# Mutating an antibody Fv against MutS

The starting design is an antibody Fv modelled against the DNA mismatch repair protein MutS from Opitutae, possibly a single domain of it.

Target sequence: MSDNPDDPIEFEINGELDLHTFRPQEVGELVPDYIGLCLEKEITRVRIIHGKGIGTLRETVHAILKKDGRVKDFYLADQTEGGWGATIAFLQKQ

Starting design: VH: QVQLQHSGGGLEQPGGSLRISCAASGFTGVFSRDSWVRQAPGKGLQWVSTIKNIFGTSHYADSVRGRFTVSRDTSKNMVYLQMNSLRVEDTALYYCVKGHSDQYFWGQGTLVTVSS VL: DIQMTQSPATLSVSPGETVTLSCRASQSVIGFLAWYRHKAGQAPMILVSGASDRQSGAPARFSGSGYGTEFTLTITSLQSEDFAVYYCLQTLFYPRTFGQGTKVEVK

Predicted complex (target, then binder):
Amino acid sequence: MSDNPDDPIEFEINGELDLHTFRPQEVGELVPDYIGLCLEKEITRVRIIHGKGIGTLRETVHAILKKDGRVKDFYLADQTEGGWGATIAFLQKQ
Amino acid sequence: QVQLQHSGGGLEQPGGSLRISCAASGFTGVFSRDSWVRQAPGKGLQWVSTIKNIFGTSHYADSVRGRFTVSRDTSKNMVYLQMNSLRVEDTALYYCVKGHSDQYFWGQGTLVTVSS
Amino acid sequence: DIQMTQSPATLSVSPGETVTLSCRASQSVIGFLAWYRHKAGQAPMILVSGASDRQSGAPARFSGSGYGTEFTLTITSLQSEDFAVYYCLQTLFYPRTFGQGTKVEVK
């Protein structure tokens, strides 16, 4: 971990986004940008990890996905896809 | 304690260039978002640009895209706004805004005046 | 771009009153809405983020509500420092867009 909170944080654009350490307000900055970057790389299936906790982060992620026109469909992952701590989203170019 | 200190600013001619900067310290957490917001004389607030430490993404208002560039030097805790091809309508008080977690902190602003 | 429309444009009130300010988005911003108070000569102060999450430095008399396209800020027992201009800001889409402001002035 860097000791400067402004240092670049490297996330690979590979279709997986781990949000479980972020607050709900922060995911509004992350999820739409990540969707755009995935589409630029022709990645149309993304796995968004929000955790199983009290569900607040999950609810925020789902509200964002429902309103984004680049999202065709999404669902909670089952046990074979990482369980209820993640959401699978399918993307389309607008 | 988050501290934001502006520098730069001043008078330029239309078509000129200016760089303004903001030094920021005292943050915790891992996700930082740095924004510039301006207020022209007698007008409301206008968002100008945002840069983030995750994904390396930057975003700009339509009125400045292609002319302004937001950047950071994290080794110096600095956020910059390079303003090229300045227009009279860019005259404003420019605020830096540091987003951290779900909190936002504002500097006191620096004045940029563009006139012949 | 998302247009944010605030009403009323100006509100004349006395100290101690309760006021409600409105902000309407041209399309849904879910709950990604912030409220700011801006006194002349000072930096804007964030009061509310996420439509209803009061910021730790904001006085308890401020509360926000709303979802989708319709949002309100309520100020109970208005104080002298609350005579200022108030802005809403949507924080879901780029470009980020402010409303045009509501001026709250002493009657």

Binder residues are marked HC (heavy chain) or LC (light chain) and numbered sequentially along each chain, not by an antibody scheme. Unmarked residues belong to the target. All structures and binding effects here, however believable, are computed rather than measured.

CDR-H2 lies against a hydrophobic patch formed by I9, F11, F22, L30 and L37. Beside it, the acidic helix residues E29 and D33 meet HC K52, and E29 also pairs with LC R96. Other HC residues contact the N-terminal stretch around D6, while CDR-L1 reaches the helix bearing T60 and A63. Each variant is built on the best design so far, the incumbent, and compared with it.

## HC I54->L + LC T91->Q

HC I54, in CDR-H2, packs against I9, F11, F22 and L30. LC T91, in CDR-L3, has no lasting target contact.

Predicted binding is improved, and this variant becomes the incumbent. HC L54 rests on E29 and L30, LC Q91 still makes no steady contact, and HC H59 loses its hydrogen bond to D33. Leucine branches farther from the backbone and may fit more easily, but the contacts do not explain the gain.

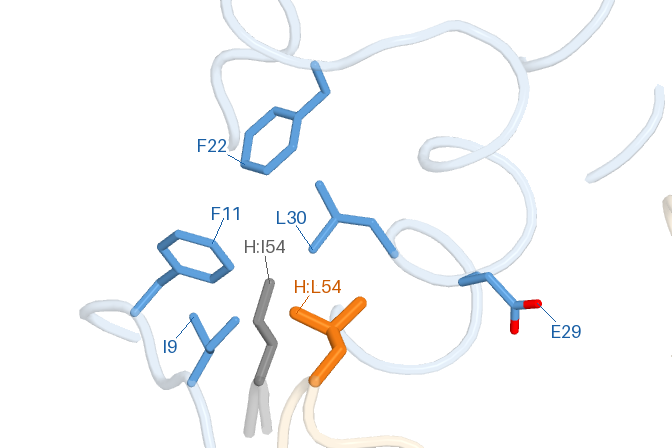
HC I54->L near I9, F11, F22, E29 and L30, with the old side chain gray, the new one orange and target residues blue. Each close-up shows one of several predicted models, with close polar atoms joined by dashes; only those that persist from model to model count as bonds in the text.

## HC G29->P + HC F31->W

Both sites are in CDR-H1, where HC G29 grazes P5 and HC F31 packs on E26.

The variant is inferior by the score. HC W31 adds I9 and F22 to its contacts and HC P29 still only brushes P5, but HC N53 loses its packing on I9 and HC F55 on E10. The larger ring or the rigid proline may disturb neighboring residues.

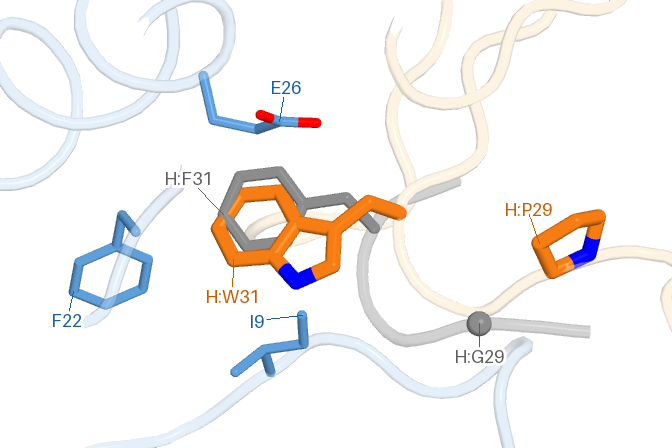
HC F31->W and HC G29->P with I9, F22 and E26.

## HC T57->L + LC L92->E

HC T57, in CDR-H2, hydrogen-bonds to D33 and packs against it. LC L92, in CDR-L3, lies on I64.

The pair brings a large predicted loss, with no reliable binding pose. Both mutations plausibly mismatch their partners: leucine cannot hydrogen-bond to an aspartate, and glutamate puts a charge against a hydrocarbon side chain.

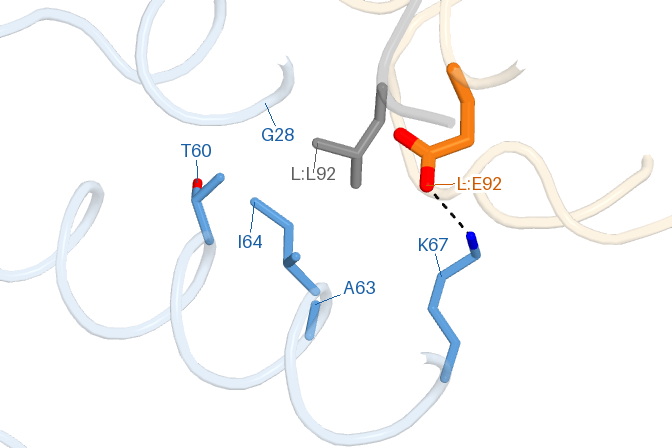
LC L92->E near T60, A63, I64 and K67.

## HC S32->E + LC F93->M

HC S32 of CDR-H1 forms a hydrogen bond with D6, while LC F93 of CDR-L3 rests on A63 and K67.

Predicted binding is sharply reduced, and the complex cannot be modelled confidently. Glutamate may be repelled by D6, and flexible methionine may cover the helix less well than a flat ring.

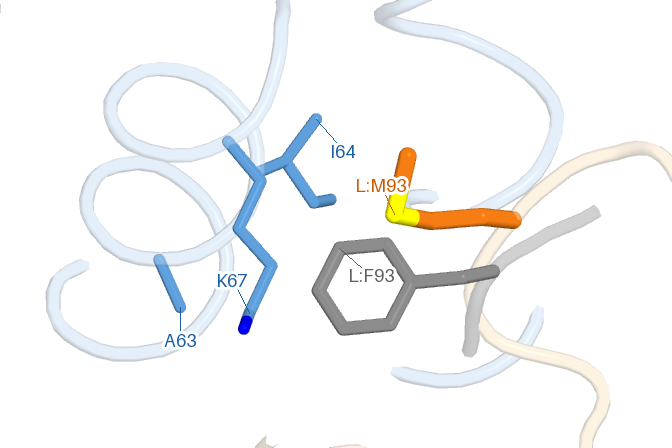
LC F93->M beside A63, I64 and K67.

## HC F55->L + LC Y94->W

HC F55, in CDR-H2, packs on E10, F11, I13, L30, D33 and L37, and its backbone hydrogen-bonds to that of I9. LC Y94, in CDR-L3, packs on E29 and hydrogen-bonds to it.

These mutations are expected to reduce affinity greatly. No convincing pose emerges. Leucine probably fills less of the hydrophobic patch, and tryptophan lacks the hydroxyl that tyrosine offers E29.

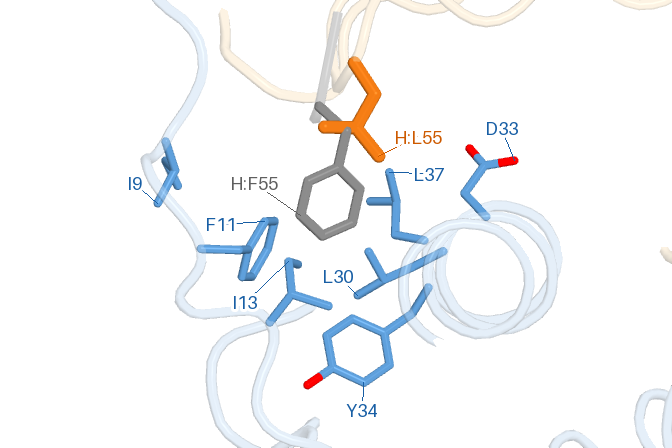
HC F55->L among I9, F11, I13, L30, Y34 and L37.

## HC F55->R + LC I30->H

HC F55 sits on the hydrophobic patch, and LC I30, in CDR-L1, packs on E59 and A63.

By the score this variant is far inferior, and its placement is uncertain. Both sites become more polar. Burying arginine's charge among F11, L30 and L37 would likely be costly, even with D33 nearby.

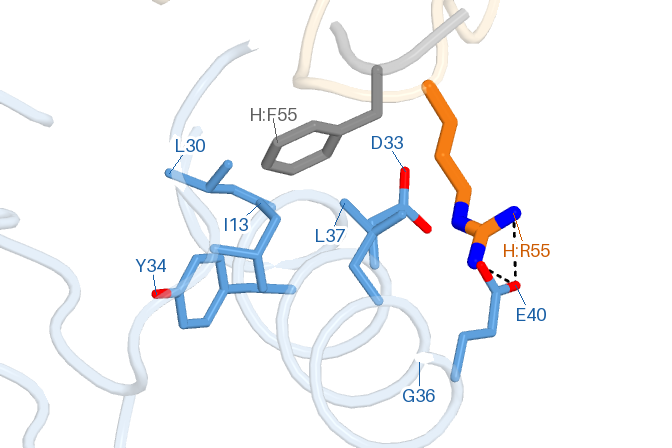
HC F55->R near I13, L30, D33, Y34 and L37.

## HC G29->W + HC F31->N

In the incumbent, HC G29 scarcely reaches P5 and HC F31 leans on E26.

A large predicted loss follows, without a dependable pose. Tryptophan may not fit where the loop had glycine, and asparagine gives up the ring's nonpolar surface.

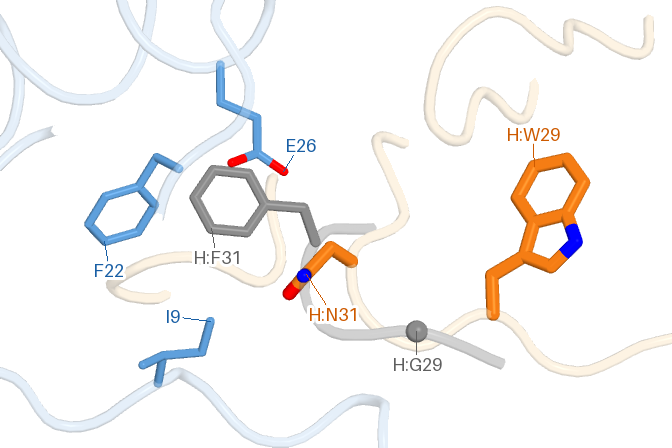
HC F31->N and HC G29->W with I9, F22 and E26.

## HC F55->M + LC L92->K

Two hydrophobic contacts change: HC F55 on the patch around F11 and L37, and LC L92 on I64.

Predicted binding is greatly reduced, and the model settles on no clear pose. Methionine is nonpolar but may not reproduce the ring's shape. Lysine, like glutamate earlier, brings charge to I64, which may disfavor either sign.

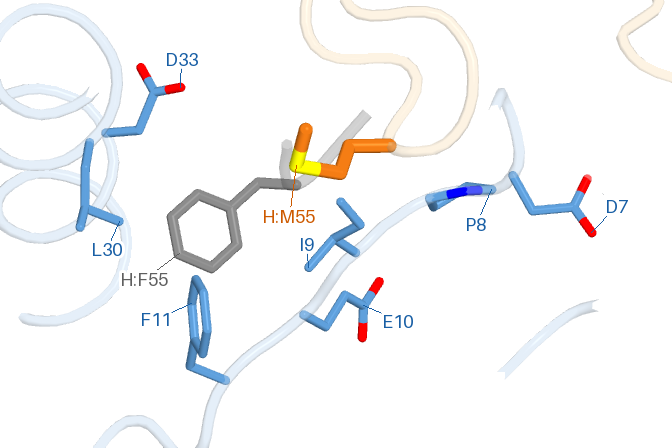
HC F55->M, laid onto the incumbent's pose, near I9, E10, F11, L30 and D33.

## HC F27->W + HC L54->F

HC F27, in CDR-H1, makes only glancing contact with P5. HC L54 packs on E29 and L30.

The variant is much inferior by the score and cannot be positioned with confidence. Both side chains grow, so crowding is possible, either at the interface or within CDR-H1.

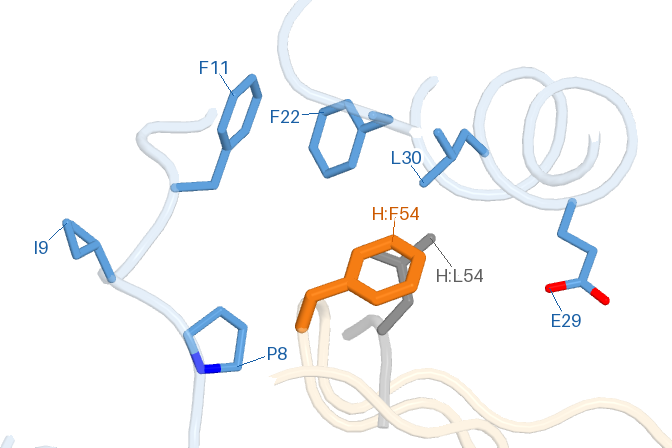
HC L54->F near I9, F11, F22, E29 and L30.

## HC K52->R + HC L54->F

HC K52, in CDR-H2, forms salt bridges with E29 and D33, packs on E29 and hydrogen-bonds to its backbone. HC L54 lies against E29 and L30.

The result is a steep predicted loss, again with no trustworthy pose. Arginine keeps the charge, but its broad tip may not match lysine's geometry. HC L54->F recurs, which makes it a suspect without isolating it.

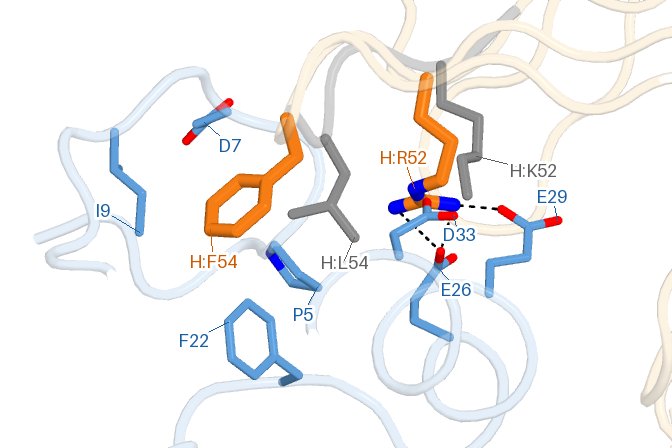
HC L54->F and HC K52->R near I9, F22, E26, E29 and D33.

## HC R33->Y + LC F93->Y

HC R33, in CDR-H1, packs on E29, and LC F93 covers A63 and K67.

This pair is expected to reduce affinity markedly, and no pose is well supported. Losing a positive charge beside E29 is a plausible cause, though the added hydroxyl on LC Y93 could also contribute.

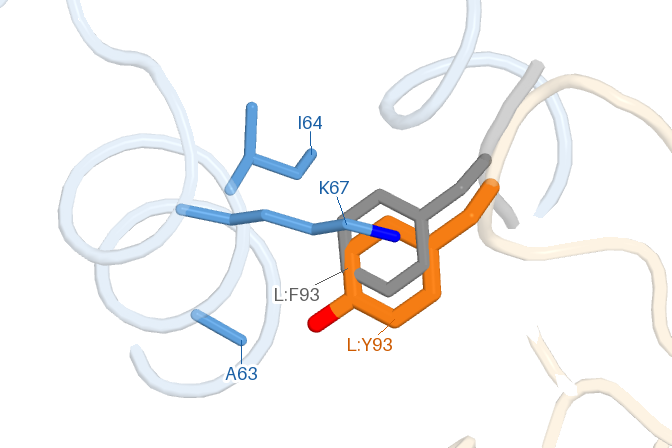
LC F93->Y beside A63, I64 and K67.

## HC S32->K + HC F55->Y

HC S32 hydrogen-bonds to D6, and HC F55 spans the patch from F11 to L37.

Predicted binding is strongly reduced. The pose shifts, with HC K32 and HC R33 forming salt bridges to E26 and E29 respectively. HC Y55 hydrogen-bonds to the F11 backbone and keeps F11, I13 and L37, but leaves E10, L30 and D33. Four replacements of HC F55 have now accompanied losses, suggesting a preference for a plain aromatic ring, although none is tested alone.

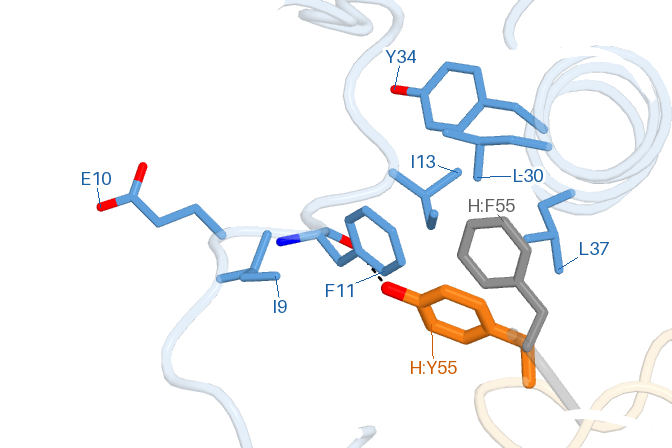
HC F55->Y among I9, F11, I13, L30, Y34 and L37.

## HC G56->R + LC F93->Y

HC G56, in CDR-H2, has no persistent target contact. LC F93 packs on A63 and K67.

The score rates this variant far inferior, and its binding mode is unresolved. Glycine may permit a backbone turn that positions HC F55. Alternatively, LC F93->Y, now present in two large losses, may be poorly tolerated.

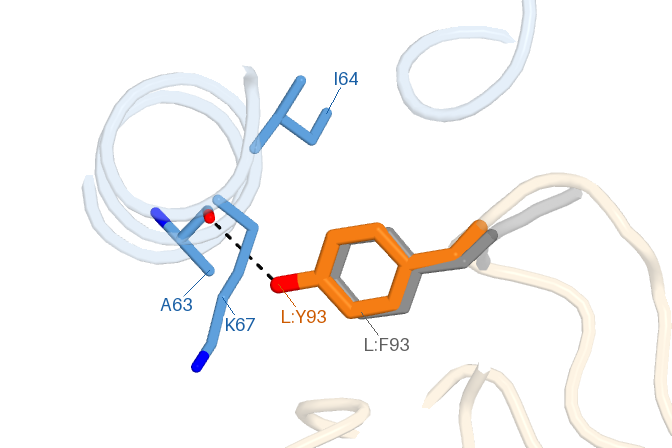
LC F93->Y with A63, I64 and K67.

## HC S58->T + LC R96->K

HC S58, in CDR-H2, makes no steady contact with the target. LC R96, in CDR-L3, forms a salt bridge with E29.

The pair yields a large predicted gain and becomes the incumbent. HC T58 likewise has no steady contact, and LC K96 keeps the bridge. HC R33 gains its own salt bridge to E29, and HC F31 reaches I9. The hydrogen bonds from HC S32 to D6 and HC N53 to the P5 backbone disappear, as does the like-charge approach of HC D34 to D6.

The slimmer lysine may leave room for another cation at E29, while threonine may steady CDR-H2. Their contributions cannot be separated.

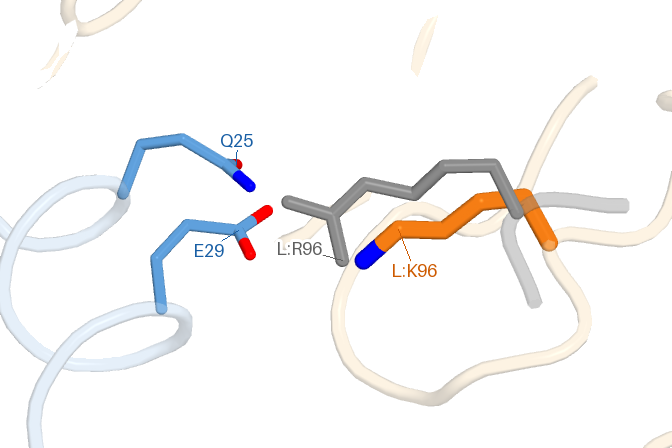
LC R96->K with Q25 and E29.

## HC F31->R + LC Y94->W

HC F31 now packs on I9, F22, E26 and L30. LC Y94 both packs on E29 and hydrogen-bonds to it.

Predicted binding is reduced by a wide margin. HC R31 forms a salt bridge with E26 and a hydrogen bond to the T21 backbone, but leaves L30 and approaches the like-charged R23. LC W94 keeps only its packing, and HC K52 loses its bridge to E29. The new polar contacts apparently cannot offset the disruption around E29.

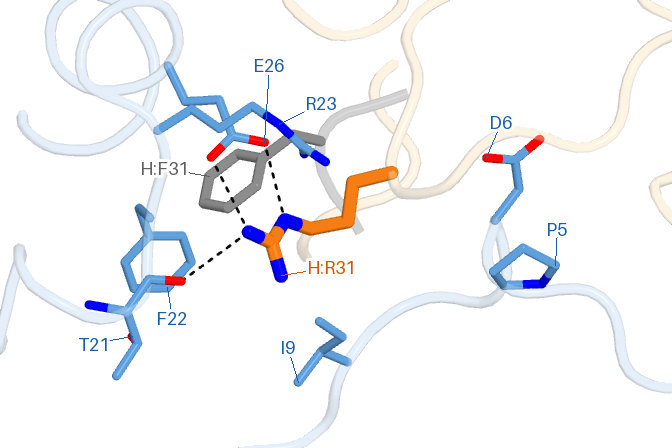
HC F31->R, with the old binder laid onto the new pose, near I9, T21, F22, R23 and E26.

## LC Q27->E + LC I30->Y

In CDR-L1, LC Q27 just brushes K67, and LC I30 packs on E59 and A63.

These mutations are expected to reduce affinity substantially. LC E27 gains a salt bridge to K67 and LC Y30 keeps both partners, yet E29 loses its bridge to HC R33 and its packing with HC L54. Changes at the rim may nudge the Fv enough to loosen the center.

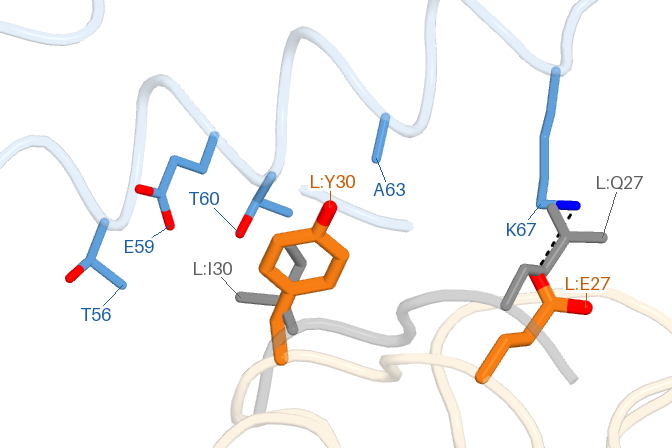
LC I30->Y and LC Q27->E near E59, T60, A63 and K67.

## HC F31->R + LC I30->L

HC F31 touches I9, F22, E26 and L30, while LC I30 rests on E59 and A63.

The variant is inferior by the score. HC R31 again bonds to E26 and the T21 backbone, but lacks contact with I9 and L30. LC L30 keeps both partners. Meanwhile HC R33 loses its bridge to E29, and HC L54 comes off E29 and L30. Trading nonpolar packing for a peripheral salt bridge appears unprofitable.

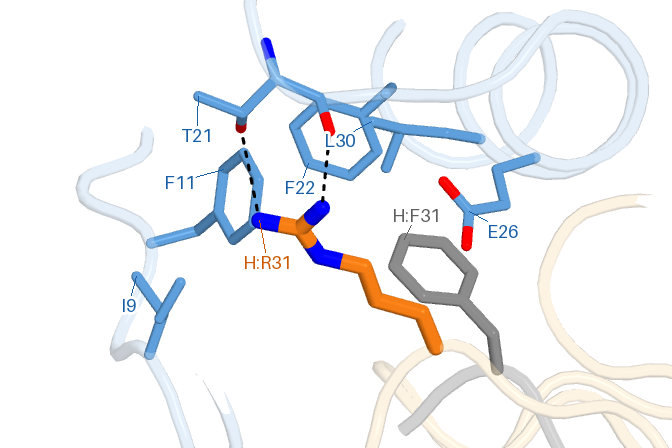
HC F31->R near I9, T21, F22, E26 and L30.

## LC I30->L + LC Y94->W

LC I30 packs on E59 and A63, and LC Y94 holds E29 through packing and a hydrogen bond.

The predicted loss is large. LC L30 keeps only E59, LC W94 packs on E29 without the hydrogen bond, and HC L54 loses contact with E29. Every variant containing LC Y94->W shows a large loss, whereas HC F31->R + LC I30->L shows a smaller one, which suggests that the tyrosine hydroxyl matters.

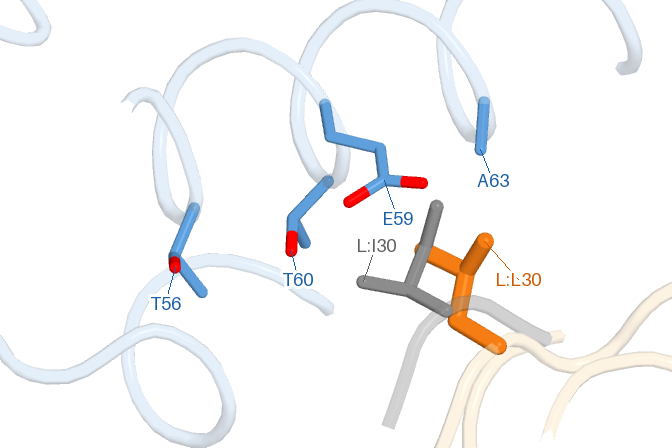
LC I30->L near T56, E59, T60 and A63.

## The final design

The best design carries HC I54->L + HC S58->T + LC T91->Q + LC R96->K. It is far superior to the start by the score, and its interface is predicted with confidence.

Final design: VH: QVQLQHSGGGLEQPGGSLRISCAASGFTGVFSRDSWVRQAPGKGLQWVSTIKNLFGTTHYADSVRGRFTVSRDTSKNMVYLQMNSLRVEDTALYYCVKGHSDQYFWGQGTLVTVSS VL: DIQMTQSPATLSVSPGETVTLSCRASQSVIGFLAWYRHKAGQAPMILVSGASDRQSGAPARFSGSGYGTEFTLTITSLQSEDFAVYYCLQQLFYPKTFGQGTKVEVK

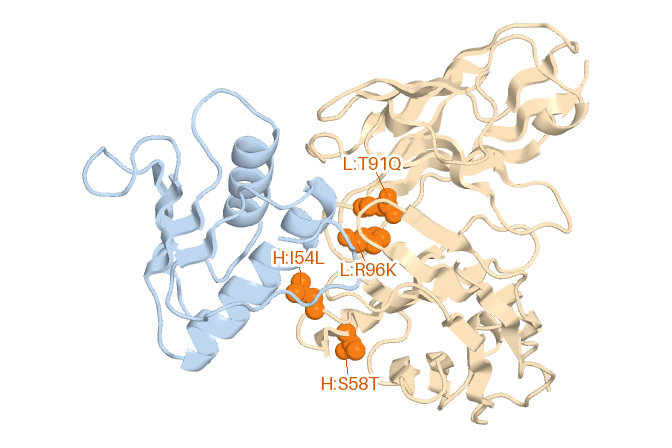
The final complex, with the target pale blue, the binder pale orange and side chains that differ from the start as orange spheres.

## What this target wants from a binder

The predictions favor positive charges and hydrogen-bond donors around the acidic helix. E29 forms salt bridges with HC R33, HC K52 and LC K96 and a hydrogen bond with LC Y94, while D33 pairs with HC K52 and HC T57.

They also favor closely fitted nonpolar side chains on the neighboring patch: phenylalanine at HC 31 over I9, F22 and L30, leucine at HC 54 over F11 and L30, and phenylalanine at HC 55 over F11, L30 and L37. On the other helix, LC I30, LC L92 and LC F93 provide hydrophobic cover around A63 and I64.

Since every mutation comes paired, these preferences are inferences. The predictions argue against charging the hydrophobic contacts, enlarging residues that already fit, replacing the glycines at HC 29 and HC 56, and gaining salt bridges at the rim at the expense of the network around E29.